Biochemist: The target is a four helix bundle protein from Gemmatimonadota.

Target sequence: MGLRCLPMSSGLRDLRVWQEAVALAADVVRAVRPSIRRETKVVSDAIMTTALSVASHIADGFARPSAAEQRESYLAAKRALLRLESEMAVARQAELFPAGSFGDITARGGQVSRLLTGYLVYLDRQITERDGAGPSPTPSTPPNVTTRDSARVPA

Starting binder: DEEESEEEEERRRRRNRKMMRVAETVADIEDPEKRFRILDLADIYLEGKDEDSLEEVLEIASDLSDEAKKEIKKILEE

Computed backbone of the complex, before any changes:
Amino acid sequence: MGLRCLPMSSGLRDLRVWQEAVALAADVVRAVRPSIRRETKVVSDAIMTTALSVASHIADGFARPSAAEQRESYLAAKRALLRLESEMAVARQAELFPAGSFGDITARGGQVSRLLTGYLVYLDRQITERDGAGPSPTPSTPPNVTTRDSARVPA
Amino acid sequence: DEEESEEEEERRRRRNRKMMRVAETVADIEDPEKRFRILDLADIYLEGKDEDSLEEVLEIASDLSDEAKKEIKKILEE
């Protein structure tokens, strides 16, 4: 197996989080581009640049083999999402774009963030177990309900 | 020692891809505790390949949706 002919971009295309991040950036460009004018340009450029960087950080994380390197890149993607939300909030309060321009974009950004968070929890556990930091934190089972249903069928 | 890094890196990348796809499959499930449990079991299975972990993750996924079960089984058995 000395040669793998799969380009990194083709494996990347199979990731839903990357697909959603690309769609997010495309939605942003479509929402912003018709209203670019002198008074909106600074915010328009910032919003588009930040949206593009979300997908870029995901692509970078995909290329990295170690859990720590992946974590660094996917956290950068999450930070870019927070920045995008901040920039869109500025645009909304300043009424720079038609009302509702970012509604679907906010929802898609939330979905990208949820996908990243789910995987980041896994990466954190991988890193913690490898570093021998002791037993993992308590499992996230705050209630003590054993759920008799897991005991299955009463004889 | 040092020759393990390249083959091990490729093995880790293949595993990372599978784990990320499992995480994406369960992302729509509202119960975060069940999402994390599925991820834990999938991780255990990919490490050790034991049938008990596979059966348990598929049982939990089946309780949530038949589509999630089918996708997770496909990913883990690739």

Structural biologist: Every structure and effect here is predicted, and none rests on a binding measurement.

Biochemist: Does the binder hold on more tightly with Glu24 to Lys?

Structural biologist: Seemingly not; its predicted grip loosens. Glu24, in the binder's first helix, hydrogen-bonds to the target's backbone at Arg16 and Val17 and rests against Leu15, Arg16 and Leu115. Lysine cannot accept such bonds, which may explain why this candidate finds no reliable pose.

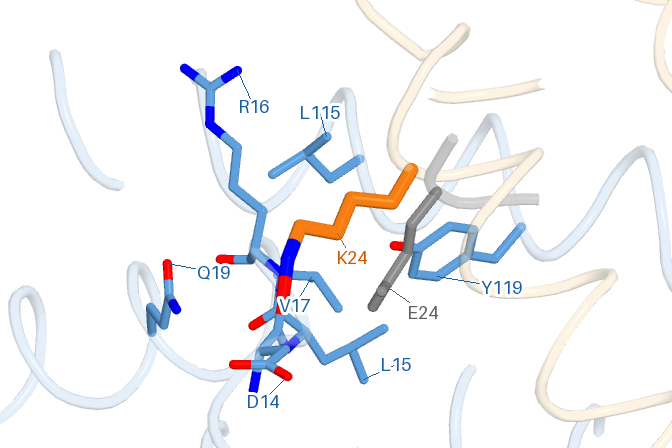
Glu24 to Lys near target Arg16 and Val17, with the old side chain gray, the new one orange and target residues blue. Dashes in these pictures mark polar contacts in a single prediction; some don't hold up in repeat predictions, and the text doesn't count them.

Biochemist: Does combining Glu10 to Gln, Asn16 to His, Glu24 to Arg and Phe36 to Ile strengthen binding?

Structural biologist: No, predicted binding gets weaker, and the placement is uncertain. Besides Glu24, this replaces Asn16, which hydrogen-bonds to the target's Gln70 and Pro65 backbone, and Phe36, which touches its Val121. Glu10 has no steady partner. No single mutation can be blamed.

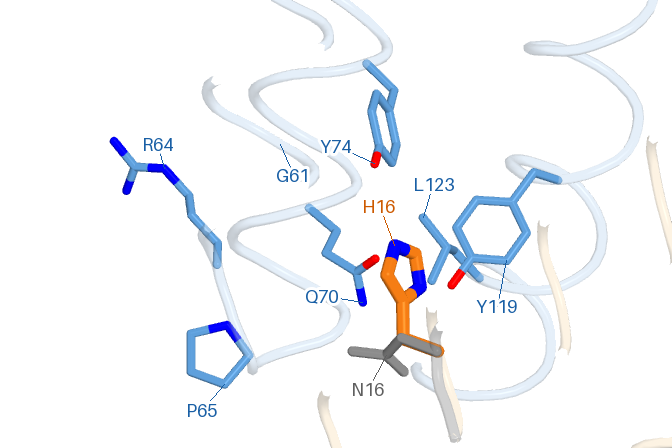
Asn16 to His, overlaid on the earlier pose, near target Pro65 and Gln70.

Biochemist: Before I order Asp40 to Ala, does it hurt binding?

Structural biologist: Yes, binding is expected to suffer. Asp40, in the binder's second helix, forms a salt bridge with the target's Arg125. The alanine candidate docks unconvincingly, suggesting that a charge pair helps secure this helix.

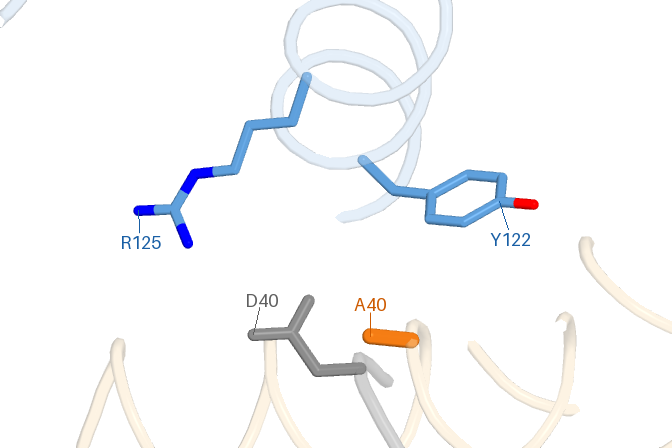
Asp40 to Ala beside target Tyr122 and Arg125.

Biochemist: Do Arg21 to Lys, Glu33 to Ala and Phe36 to Trp leave affinity intact?

Structural biologist: No, predicted affinity drops, with no dependable pose. Arg21 only grazes the target's Leu15, and Glu33 has no steady contact. Tryptophan might be too bulky beside the target's Val121, but the contacts don't settle it.

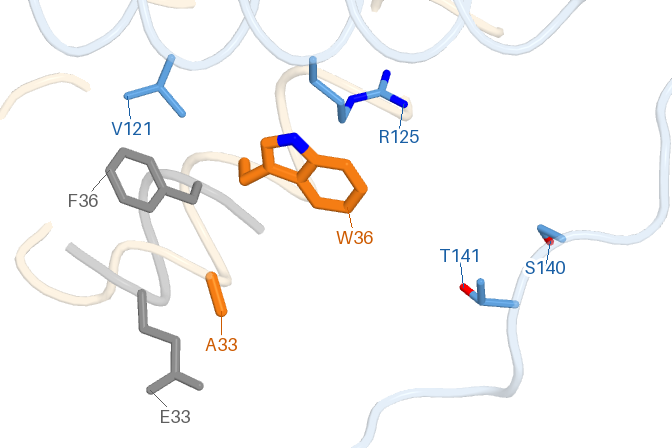
Phe36 to Trp and Glu33 to Ala, with target Val121 and Arg125.

Biochemist: Should I worry that Glu24 to Ile might wreck binding?

Structural biologist: Yes, binding is predicted to worsen, and the docking is again doubtful. Isoleucine could pack against the target's leucines but, like lysine, cannot accept hydrogen bonds from its backbone. I infer that the carboxylate is what counts.

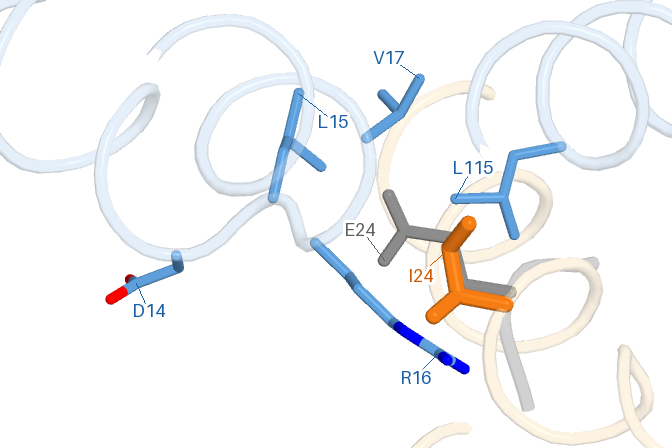
Glu24 to Ile, overlaid on the earlier pose, near target Leu15, Arg16 and Val17.

Biochemist: Can I order Met20 to Phe without losing binding?

Structural biologist: Yes, binding should improve. Both side chains sit against the target's Leu15, Val17, Tyr74 and Tyr119, and a rigid aromatic ring probably fills this hydrophobic pocket better. The pose shifts, and binder Ala27 leaves target Leu115. This candidate replaces the starting design as the reference.

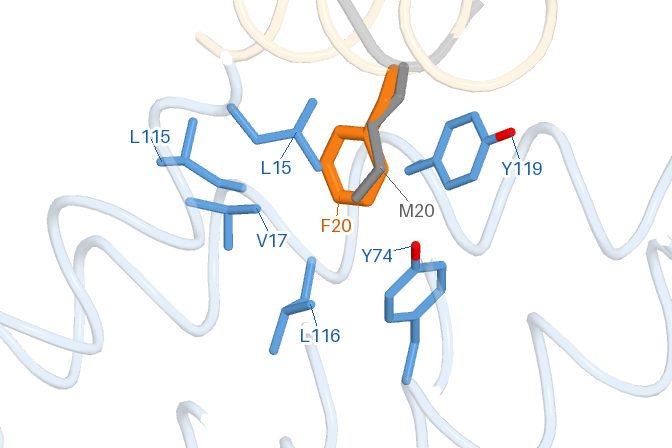
Met20 to Phe among target Leu15, Val17, Tyr74 and Tyr119.

Biochemist: Is the hold tighter with Glu10 to Tyr, Phe20 to Tyr and Asp40 to Tyr?

Structural biologist: Seemingly not; the predicted grip loosens greatly, and no clear pose emerges. Tyr20 would bring a hydroxyl into the hydrophobic pocket, while Tyr40 cannot form the salt bridge to target Arg125. Either could contribute.

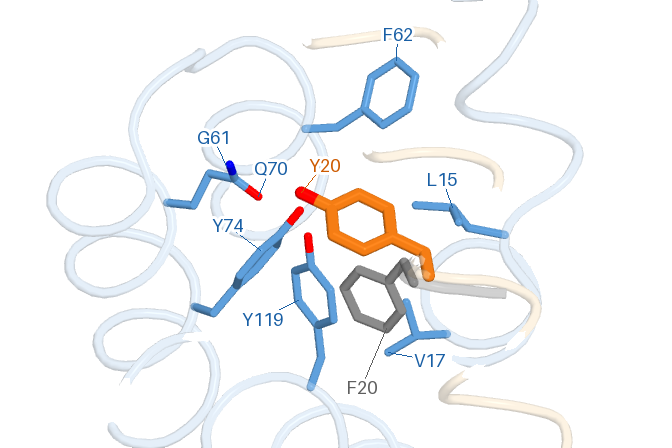
Phe20 to Tyr, overlaid on the earlier pose, near target Val17, Tyr74 and Tyr119.

Biochemist: Do Met19 to Val, Phe20 to Lys, Pro32 to Lys and Asp40 to Lys strengthen binding?

Structural biologist: No, modelled binding gets much weaker, without a trustworthy pose. Met19 normally leans on the target's Tyr122, Asp40 pairs with its Arg125, and Pro32 has no steady contact. Burying lysine in place of Phe20 looks costly, though its effect isn't isolated.

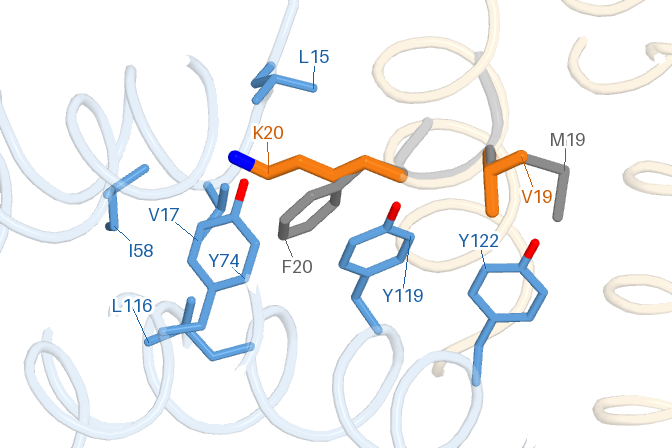
Phe20 to Lys and Met19 to Val, overlaid on the earlier pose, near target Tyr74, Tyr119 and Tyr122.

Biochemist: Before I order Arg13 to Phe, Arg17 to Val, Phe20 to Tyr and Glu33 to Trp, do they hurt binding?

Structural biologist: Yes, predicted binding suffers badly, and the binder's position is unresolved. In the reference, Arg13 brushes the target's Phe62, and Arg17 lies against its Gly11 and Phe62. Tyr20 features in another large loss, so I suspect its hydroxyl, without proof.

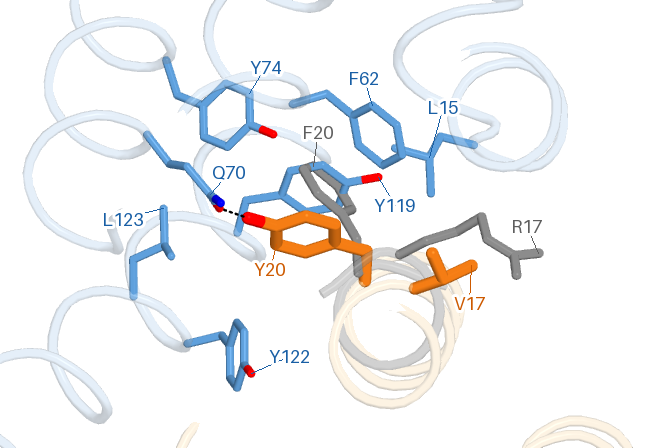
Phe20 to Tyr and Arg17 to Val, with target Leu15, Phe62 and Tyr119.

Biochemist: Is affinity intact after Met19 to Leu, Glu24 to Lys, Glu33 to Val and Asp43 to Lys?

Structural biologist: No, computed affinity drops sharply, leaving no credible pose. Lys24 is already unfavorable alone. This candidate also alters Met19 against the target's Tyr122 and removes Asp43, which hydrogen-bonds to that tyrosine and to Gln126.

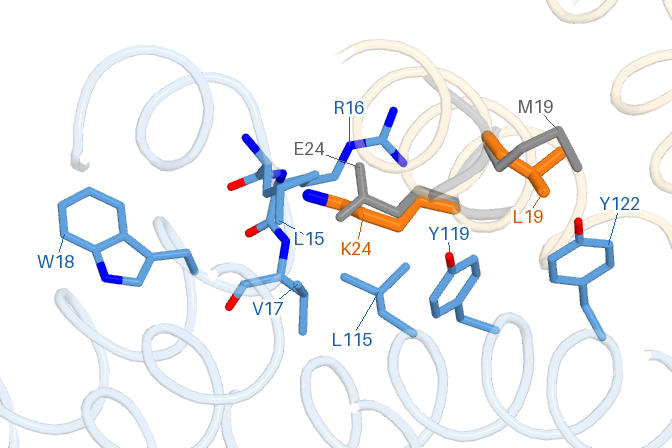
Glu24 to Lys and Met19 to Leu, overlaid on the earlier pose, near target Arg16, Val17 and Tyr122.

Biochemist: Might Arg13 to Leu, Met19 to Ala, Asp40 to Glu and Asp43 to Asn wreck binding?

Structural biologist: Yes, binding is predicted to worsen greatly, and the docking is uncertain. Glu40 keeps its charge and Asn43 can still hydrogen-bond, but Ala19 offers little to the target's Tyr122. That is a plausible cause, though the mutations can't be separated.

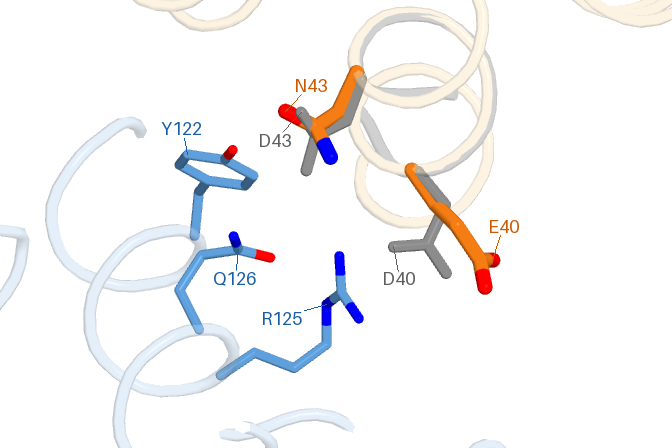
Asp40 to Glu and Asp43 to Asn, overlaid on the earlier pose, near target Tyr122, Arg125 and Gln126.

Biochemist: Can I order Arg17 to Ser, Pro32 to Glu and Phe36 to Tyr without losing binding?

Structural biologist: Yes, binding should improve greatly. Ser17 keeps arginine's contacts with the target's Gly11 and Phe62 and adds a hydrogen bond to the Gly11 backbone. Tyr36 touches target Val121 and Arg125, where the reference's Phe36 meets only Arg125. Glu32 finds no steady partner.

Nearby, binder Arg12 gains a bond to the target's Arg64 backbone, and binder Arg13 settles against Phe62. Perhaps the smaller serine lets the helix sit closer, but the gain belongs to the set, which becomes the reference.

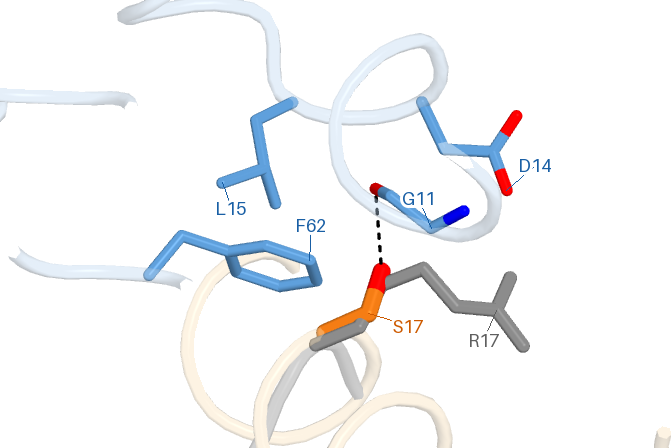
Arg17 to Ser beside target Gly11 and Phe62.

Biochemist: Does the grip tighten with Ser17 to Thr, Ala23 to Leu and Leu39 to Ala?

Structural biologist: Seemingly not; the predicted grip stays similar. Thr17 retains only the packing against target Gly11. Ala39 nearly loses the target's Tyr122, but Leu23 and Tyr36 now reach it, and Tyr36 bonds to the target's Gly118 backbone. Gains and losses may cancel, and the reference stands.

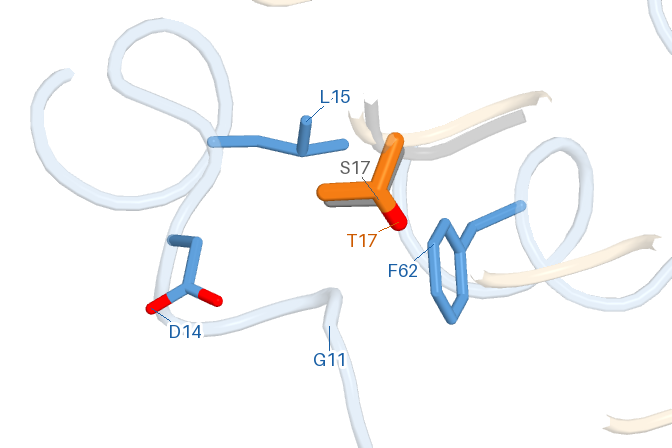
Ser17 to Thr beside target Gly11 and Phe62.

Biochemist: Does Ser17 to Ala alone strengthen binding?

Structural biologist: No, predicted binding stays about the same. Alanine still touches the target's Gly11 and Phe62 without the hydrogen bond, and binder Asp43 loses its bond to target Gln126. Small size seems to matter more than the hydroxyl. The reference keeps serine.

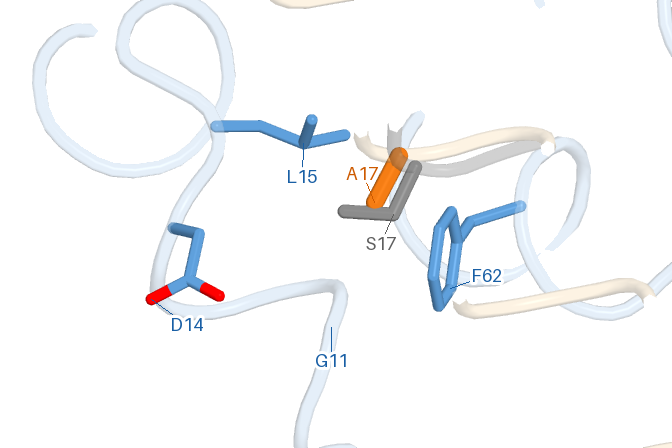
Ser17 to Ala beside target Gly11 and Phe62.

Biochemist: Before I order Arg12 to Asn, Met19 to Gln and Ala23 to Arg, do they hurt binding?

Structural biologist: Yes, binding is expected to suffer severely, with no convincing pose. Asparagine may be too short to reach the target's Arg64 and Pro65 as Arg12 does. The other mutations put polar groups where nonpolar side chains meet the target's Tyr122 and Tyr119, which could also hurt.

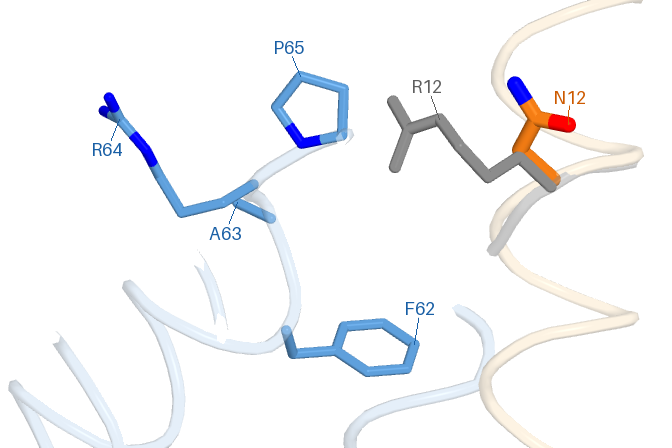
Arg12 to Asn, overlaid on the earlier pose, near target Arg64 and Pro65.

Biochemist: Do Arg12 to Gln, Arg13 to Glu and Ser17 to Phe leave affinity intact?

Structural biologist: No, predicted affinity drops steeply. Gln12 loses the target's Arg64 and Pro65, and Glu13 loses its Phe62. Phe17 gives up the hydrogen bond but adds contacts with target Asp14 and Leu15. The pose shifts, perhaps because the ring wedges the helix away.

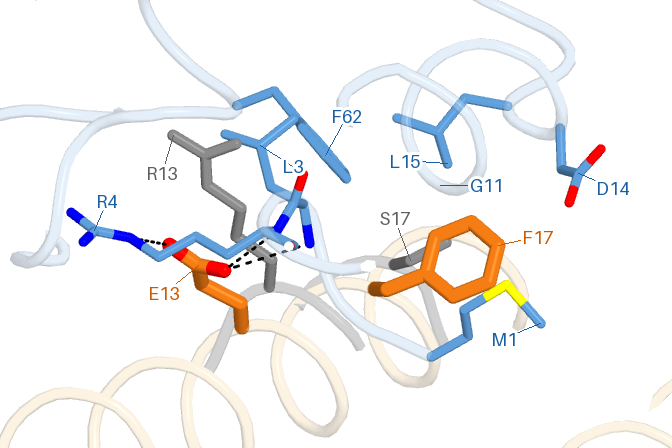
Ser17 to Phe and Arg13 to Glu, with target Gly11, Asp14, Leu15 and Phe62.

Biochemist: Should I worry about Arg13 to Leu, Ala23 to Ser, Asp40 to Lys and Lys70 to Glu?

Structural biologist: No, together they should enhance binding. Leu13 extends arginine's contact with Phe62 to the target's Met8 and Ala63, a nonpolar patch. Lys40 trades the salt bridge with target Arg125 for one with Glu129, whose charge probably repelled Asp40. Ser23 stays against target Tyr119, and Glu70 has no steady contact.

Binder Asn16 gains bonds to the target's Phe62 and Arg64 backbone, while Arg12 loses its bond to Arg64. Leu13 and Lys40 each appear in earlier, weaker candidates, so context evidently matters. This becomes the reference.

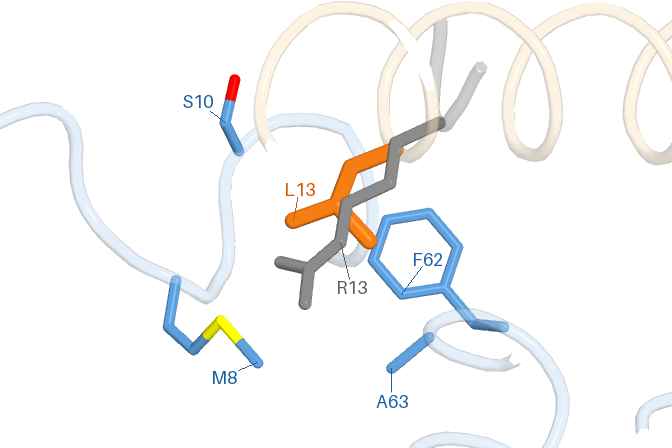
Arg13 to Leu beside target Met8, Phe62 and Ala63.

Biochemist: Which design comes out best overall?

Structural biologist: That one, with a confidently modelled interface and far better predicted binding than the start. It carries Leu13, Ser17, Phe20, Ser23, Glu32, Tyr36, Lys40 and Glu70.

Final binder: DEEESEEEEERRLRRNSKMFRVSETVADIEDEEKRYRILKLADIYLEGKDEDSLEEVLEIASDLSDEAKEEIKKILEE

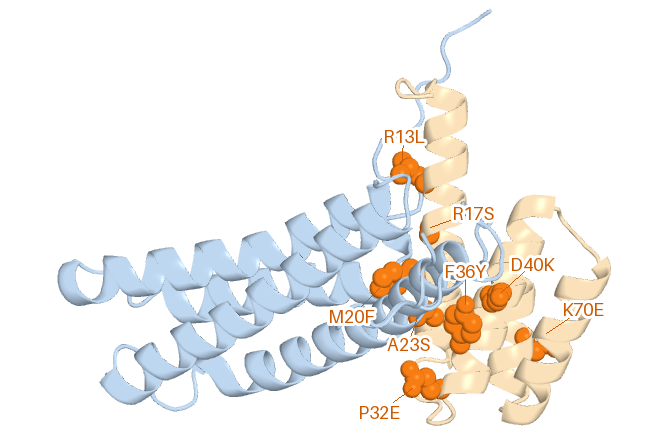
The final complex, with the target pale blue, the binder pale orange and side chains that differ from the start as orange spheres.

Biochemist: So what does this target want from a binder?

Structural biologist: On the first helix, the predictions favor Phe20 in the pocket formed by the target's Leu15, Val17, Tyr74 and Tyr119, and Glu24 bonding to its Arg16 and Val17 backbone. Single mutations support both. They also favor a small residue at 17, facing target Gly11. Less directly, they support binder Leu13 on the Phe62 patch, Met19 against the target's tyrosines, and Arg12 and Asn16 hydrogen-bonding around its Arg64 loop.

On the second helix, the favored arrangement has Tyr36 against target Tyr122 and Arg125, and Asp43 bonding to Tyr122 and Gln126. Position 40 seems to need a charge partner: in the final model, binder Lys40 pairs with Glu129, while binder Glu33 takes over Arg125.

The predictions argue against replacing Glu24 or putting alanine at 40. On evidence from combined mutations only, they also discourage polar groups at 20, bulk at 17, and replacing Arg12 or Met19.